Interviewer: The target is the Secretion system C-terminal sorting domain-containing protein from Bacteroidota, possibly just one domain of it.

Target sequence: MVRISIFDLENDLLEQGLSSDHSDNSMLEIYPNPTSSSIRIKNLFSTFEQSAFILYDMTGRVVMKHQIPNGIFTFELDLGMLANGVYQLQIRTANTLQTRKIILEH

Starting minibinder: EEEEEIEETVYPLPGGGIAIIVDYKNIYKDPNAPPPPYPPPPDPNYTVIRTRYERKDGTYYYVDTYYRNPQ

Designer: All structures and changes in binding here are computed, not measured.

Interviewer: The first trial changes binder R to Q at position 52 and E to Q at position 54. Both pair through their backbones with a target strand. R52 lies near the target's like-charged R40, with which E54 forms a salt bridge. Is the variant predicted to at least match its parent, the best design so far?

Designer: No, it falls far short, with no reliable bound structure. Losing the salt bridge may contribute, but the mutations cannot be separated.

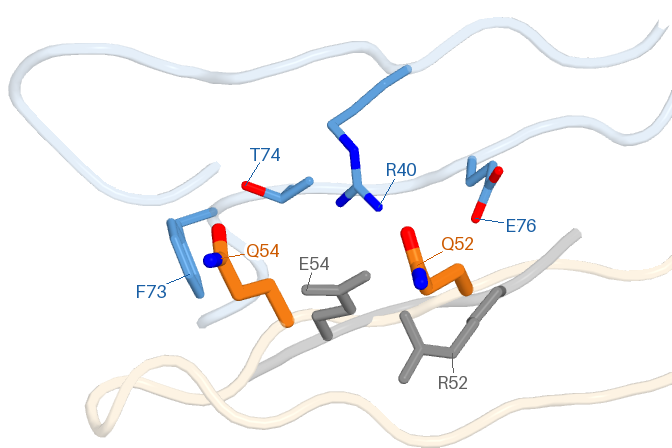
R to Q at 52 and E to Q at 54, laid onto the parent's pose near target R40, F73, T74 and E76, with old side chains gray, new ones orange and target residues blue. In every panel, a dashed line is a polar contact in that particular model; the discussion ignores those that don't recur across predictions.

Interviewer: Binder Y53 hydrogen-bonds to target H66 and packs against I68, P69, I72 and F75. Is Y to F at position 53 favourable or unfavourable?

Designer: Neither; it looks neutral in the prediction, so the parent stays. The hydrogen bond goes, but the ring keeps its packing partners and adds target F53 and H66. The ring seems to matter more than the hydroxyl.

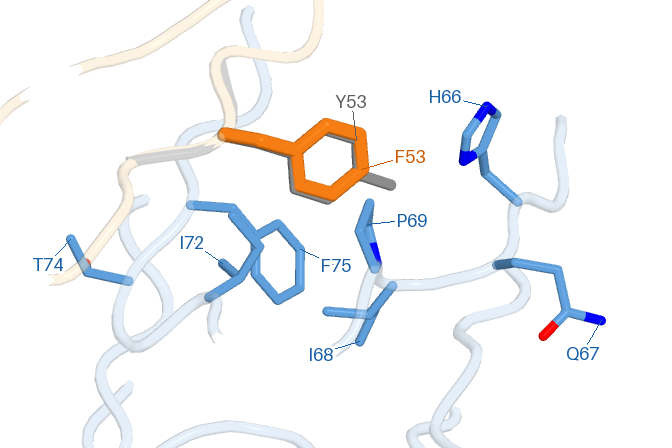
Y to F at 53, with target H66, I68, P69, I72 and F75.

Interviewer: Now take Y to E at that same position 53, with P to F at position 12, where the binder has no steady target contact. Tighter, looser or the same?

Designer: Predicted to be much looser, without a trustworthy pose. A carboxylate should suit that largely hydrophobic patch poorly, though replacing the proline could also matter.

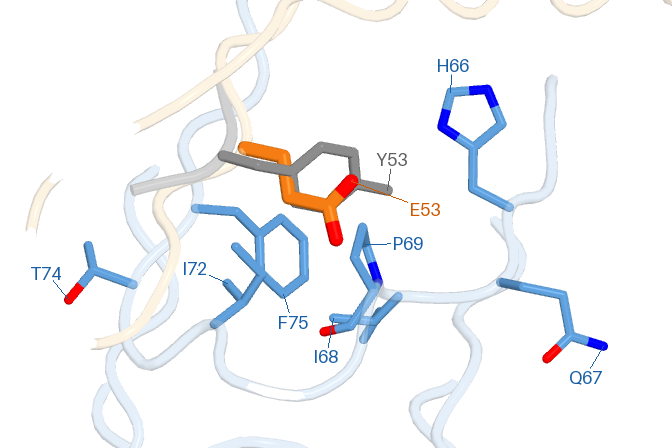
Y to E at 53, superimposed on the parent's pose beside target H66, I68, P69, I72 and F75.

Interviewer: This trial makes Y to N at position 11, R to K at 55 and Y to N at 67. Y11 rests on target K65, R55 grazes G71, I72 and F73, and Y67 touches V63 and L82. What happens to the bound state?

Designer: Its predicted stability is about unaltered, and the parent is retained. N11 loses steady contact, K55 grazes the same residues, and N67 hydrogen-bonds to the backbone of target V63. Binder K56 also leaves target F73. Neither tyrosine seems essential, though gains and losses could cancel.

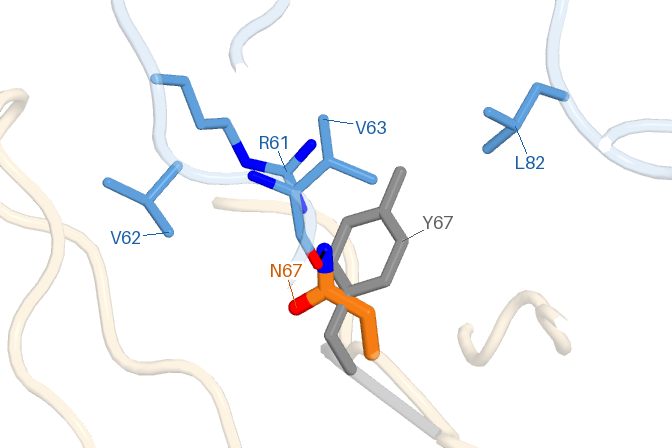
Y to N at 67, with target R61, V62, V63 and L82.

Interviewer: Binder R52 sits near target R40 and pairs with the backbone of E76. Does R to I at position 52 make a poorer binder?

Designer: Yes, it is predicted to be poorer. I52 keeps the backbone bond and packs on E76. Binder T51 swaps target F75 for F53, while binder Y11 and P14 lose target K65 and V62. Perhaps arginine's charge helps near the acidic E76, despite R40.

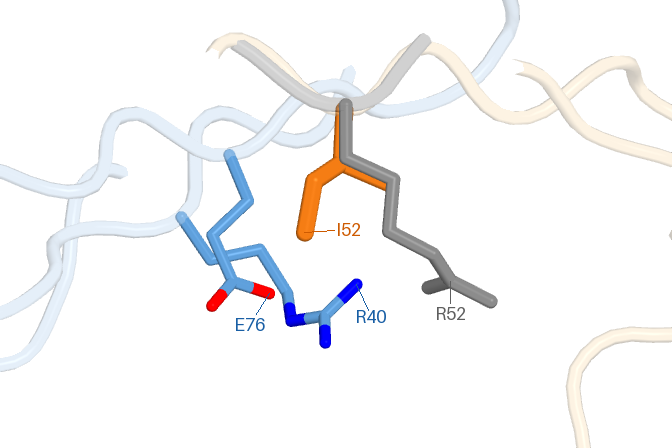
R to I at 52, with target R40 and E76.

Interviewer: Binder R50 makes a backbone hydrogen bond with target D78. Does R to E at position 50 at least equal the parent?

Designer: No, it is predicted to fall far below it, and no convincing complex emerges. Glutamate could make the same backbone bond, so repulsion from D78 is a plausible cause.

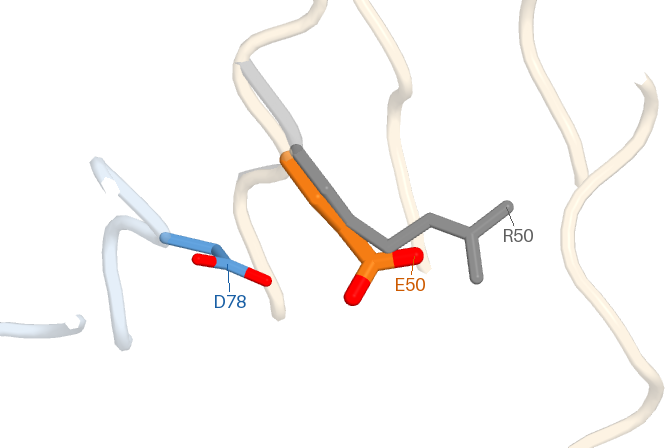
R to E at 50, with target D78.

Interviewer: Returning to the arginine by target R40 and E76, is R to L at position 52 favourable?

Designer: Unfavourable, as modelled. Like isoleucine, leucine keeps the backbone bond and packs on E76, while binder Y11 and P14 lose their contacts. With two differently shaped hydrophobic residues faring alike, the missing charge looks a likelier cause than branching.

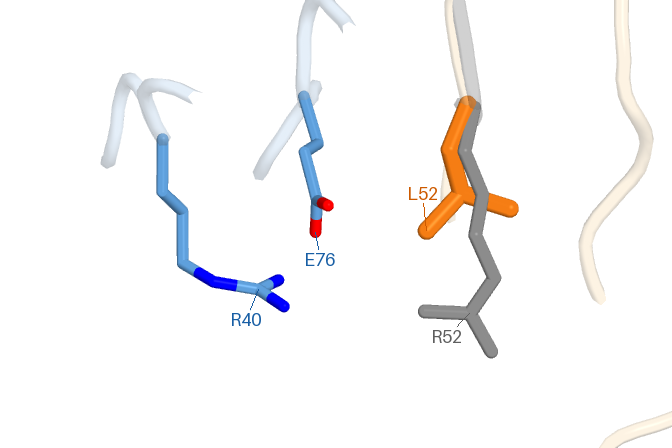
R to L at 52, with target R40 and E76.

Interviewer: Pair R to L at position 52 with K to Q at position 56, whose lysine lies against target T47 and F73. Your verdict?

Designer: Looser, by the prediction. Q56 keeps the lysine's partners and L52 keeps its backbone bond, but binder P14 loses target V62 and binder T51 trades target F75 for F53. Leucine alone already did worse, and glutamine does not rescue it.

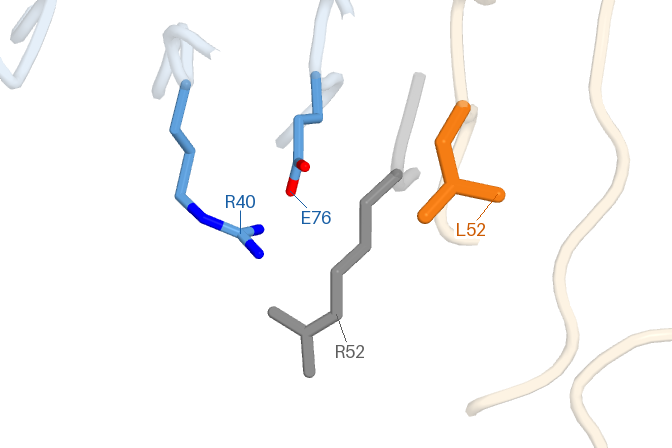
R to L at 52 in the double mutant, with target R40 and E76.

Interviewer: Consider Y to A at position 53 with Y to N at 67. The former tyrosine covers the target patch from H66 to F75, and the latter touches target V63 and L82. How does the bound state respond?

Designer: It is predicted to be greatly destabilised, with no dependable binding arrangement. N67 was tolerated in an earlier combination, so suspicion falls on alanine, which is too small to replace the ring's packing.

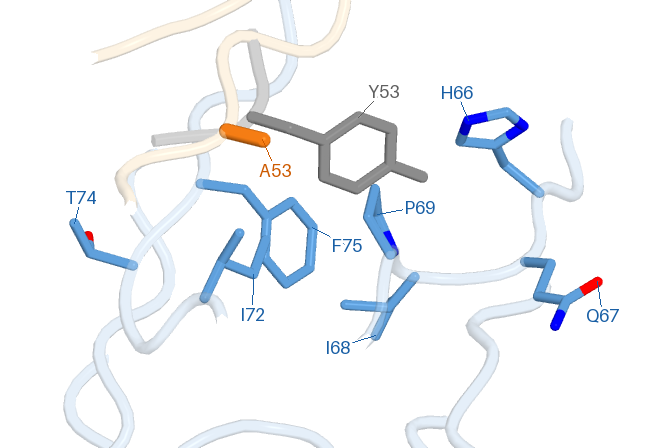
Y to A at 53, placed on the parent's pose near target H66, I68, P69, I72 and F75.

Interviewer: Next come L to V at position 13, V to W at 48 and R to Q at 52. L13 brushes target V62, V48 packs on M81, and R52 pairs with E76. Is this a poorer binder?

Designer: Yes, in the prediction. V13 has no steady contact, W48 still meets M81, and Q52 keeps the backbone bond. Binder Y11 leaves target K65, and binder E54 loses its salt bridge to R40. This fits a preference for positive charge at 52, without isolating it.

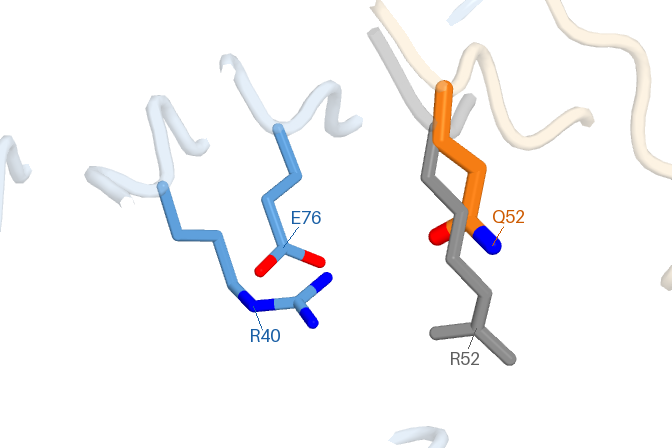
R to Q at 52, with target R40 and E76.

Interviewer: Does R to K at position 52, again beside target R40 and E76, measure up to the parent?

Designer: Yes, it is predicted to roughly match it, though the parent stays. K52 keeps the backbone bond without the close approach to R40. That supports a role for positive charge, although no salt bridge to E76 appears.

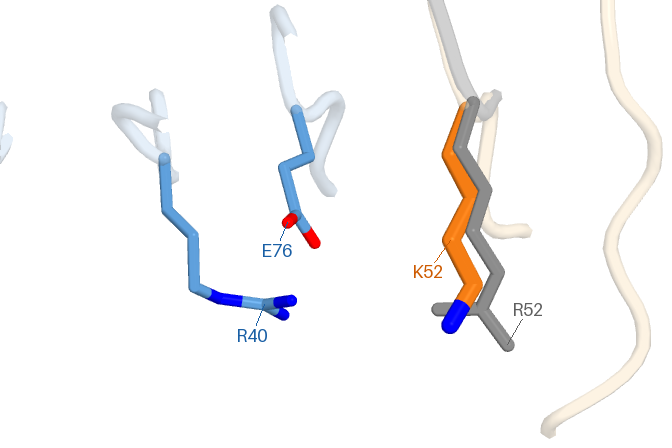
R to K at 52, with target R40 and E76.

Interviewer: Binder D23 has no steady target contact, and Y61 packs on target P69. Are D to N at position 23 and Y to R at 61 favourable together?

Designer: Favourable in the prediction, and this becomes the parent. Neither new residue steadily touches the target, though binder T47 gains target L82. The contacts do not really explain the gain. Both mutations make the binder more positive, which might help.

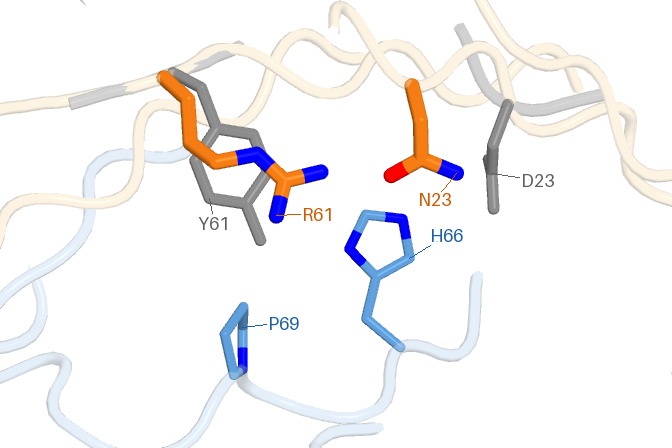
D to N at 23 and Y to R at 61, with target H66 and P69.

Interviewer: Binder I21 only skims target K65 and H66. With I to D at position 21, is binding tighter, looser or the same?

Designer: Predicted to be tighter, so the mutation is carried forward. D21 hydrogen-bonds to H66. A polar partner probably suits this histidine and lysine better than a hydrophobic side chain that scarcely reaches them.

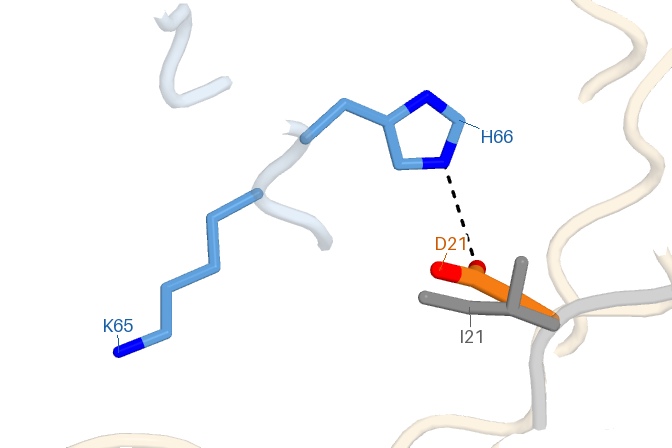
I to D at 21, with target K65 and H66.

Interviewer: Now E to I at position 8, T to I at 51 and N to P at 69. E8 has no steady contact, T51 packs on target F75 and L77, and N69 lightly touches target R61. What is the impact on the bound state?

Designer: It is predicted to be stabilised, and all three mutations join the parent. I51 packs against target F53, M64, H66 and L77, while I8 and binder P69 make no steady contact. Binder L13 gains target K65 and binder Y53 packs on H66, though D21 loses its hydrogen bond. Fuller hydrophobic packing at 51 is a plausible explanation, but no variant isolates it.

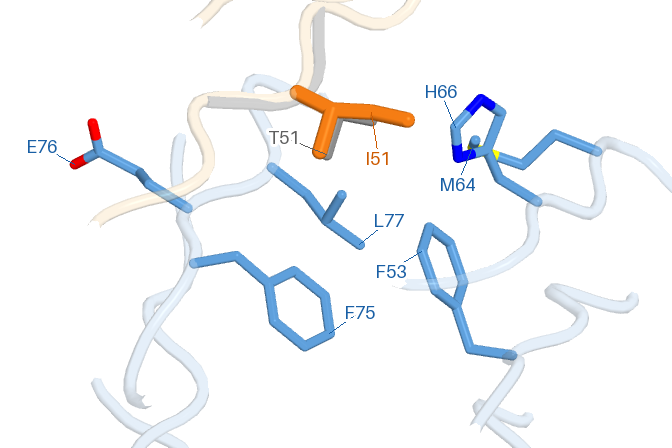
T to I at 51, with target F53, M64, H66, F75 and L77.

Interviewer: Binder T65 packs on target M64. Is T to I at position 65 a poorer binder?

Designer: Yes, it is predicted to be far poorer, and its placement is uncertain. Isoleucine may be too bulky here, or the hydroxyl may matter; the contacts do not say which.

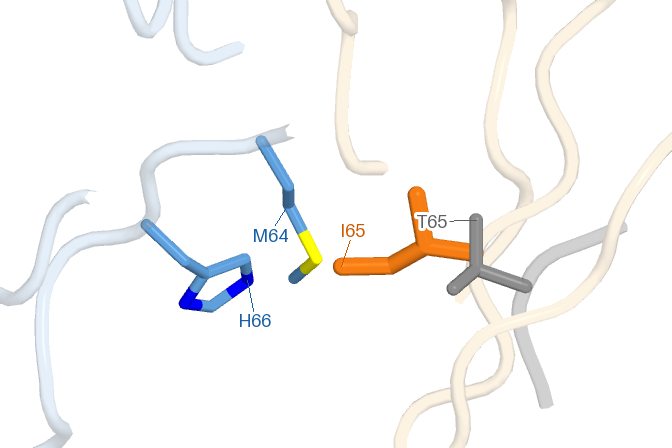
T to I at 65, with target M64 and H66.

Interviewer: Take R to K at position 52 with R to V at 55. R52 still pairs with target E76, and R55 now hydrogen-bonds to the backbone of target N70. Does this hold level with the parent?

Designer: No, it is predicted to fall far behind, with no credible docking. K52 was neutral in an earlier parent, which points towards valine, whose side chain cannot make that hydrogen bond. That remains an inference.

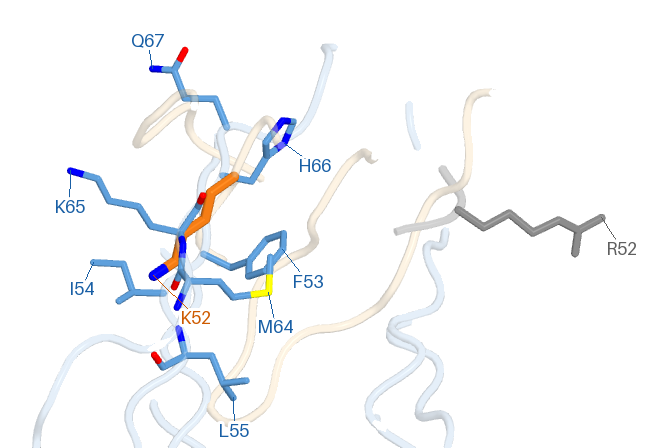
R to K at 52, overlaid on the parent's pose, with target F53, L55, M64, K65 and H66 drawn.

Interviewer: Which design comes out best overall?

Designer: The one carrying E to I at 8, I to D at 21, D to N at 23, T to I at 51, Y to R at 61 and N to P at 69. It is predicted to bind far better than the start, with a confidently modelled interface.

Its sequence is: EEEEEIEITVYPLPGGGIAIDVNYKNIYKDPNAPPPPYPPPPDPNYTVIRIRYERKDGTYRYVDTYYRPPQ

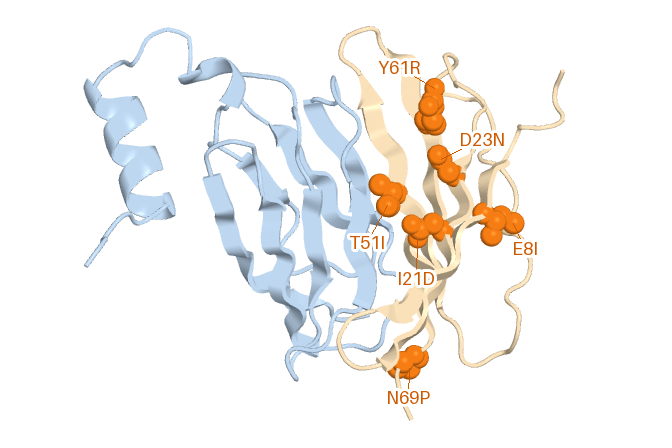
The final complex, with the target pale blue, the binder pale orange and the side chains that differ from the start as orange spheres.

Interviewer: What does this target want from a binder?

Designer: The predictions favour a strand whose positions 50, 52 and 54 pair with the target's backbone between F73 and D78. Beside it, hydrophobic I49 and I51 pack around target M64 and L77, and an aromatic ring at 53 covers target I68, P69, I72 and F75. They favour arginine at 50 and a positive residue at 52. Less certainly, they favour glutamate at 54 facing target R40, a long basic residue at 55, and aspartate at 21 near target H66.

The predictions argue against an acid at 50, uncharged residues at 52 and isoleucine in place of threonine at 65. Judging from combined mutations, small or acidic residues at 53 and valine at 55 are also best avoided.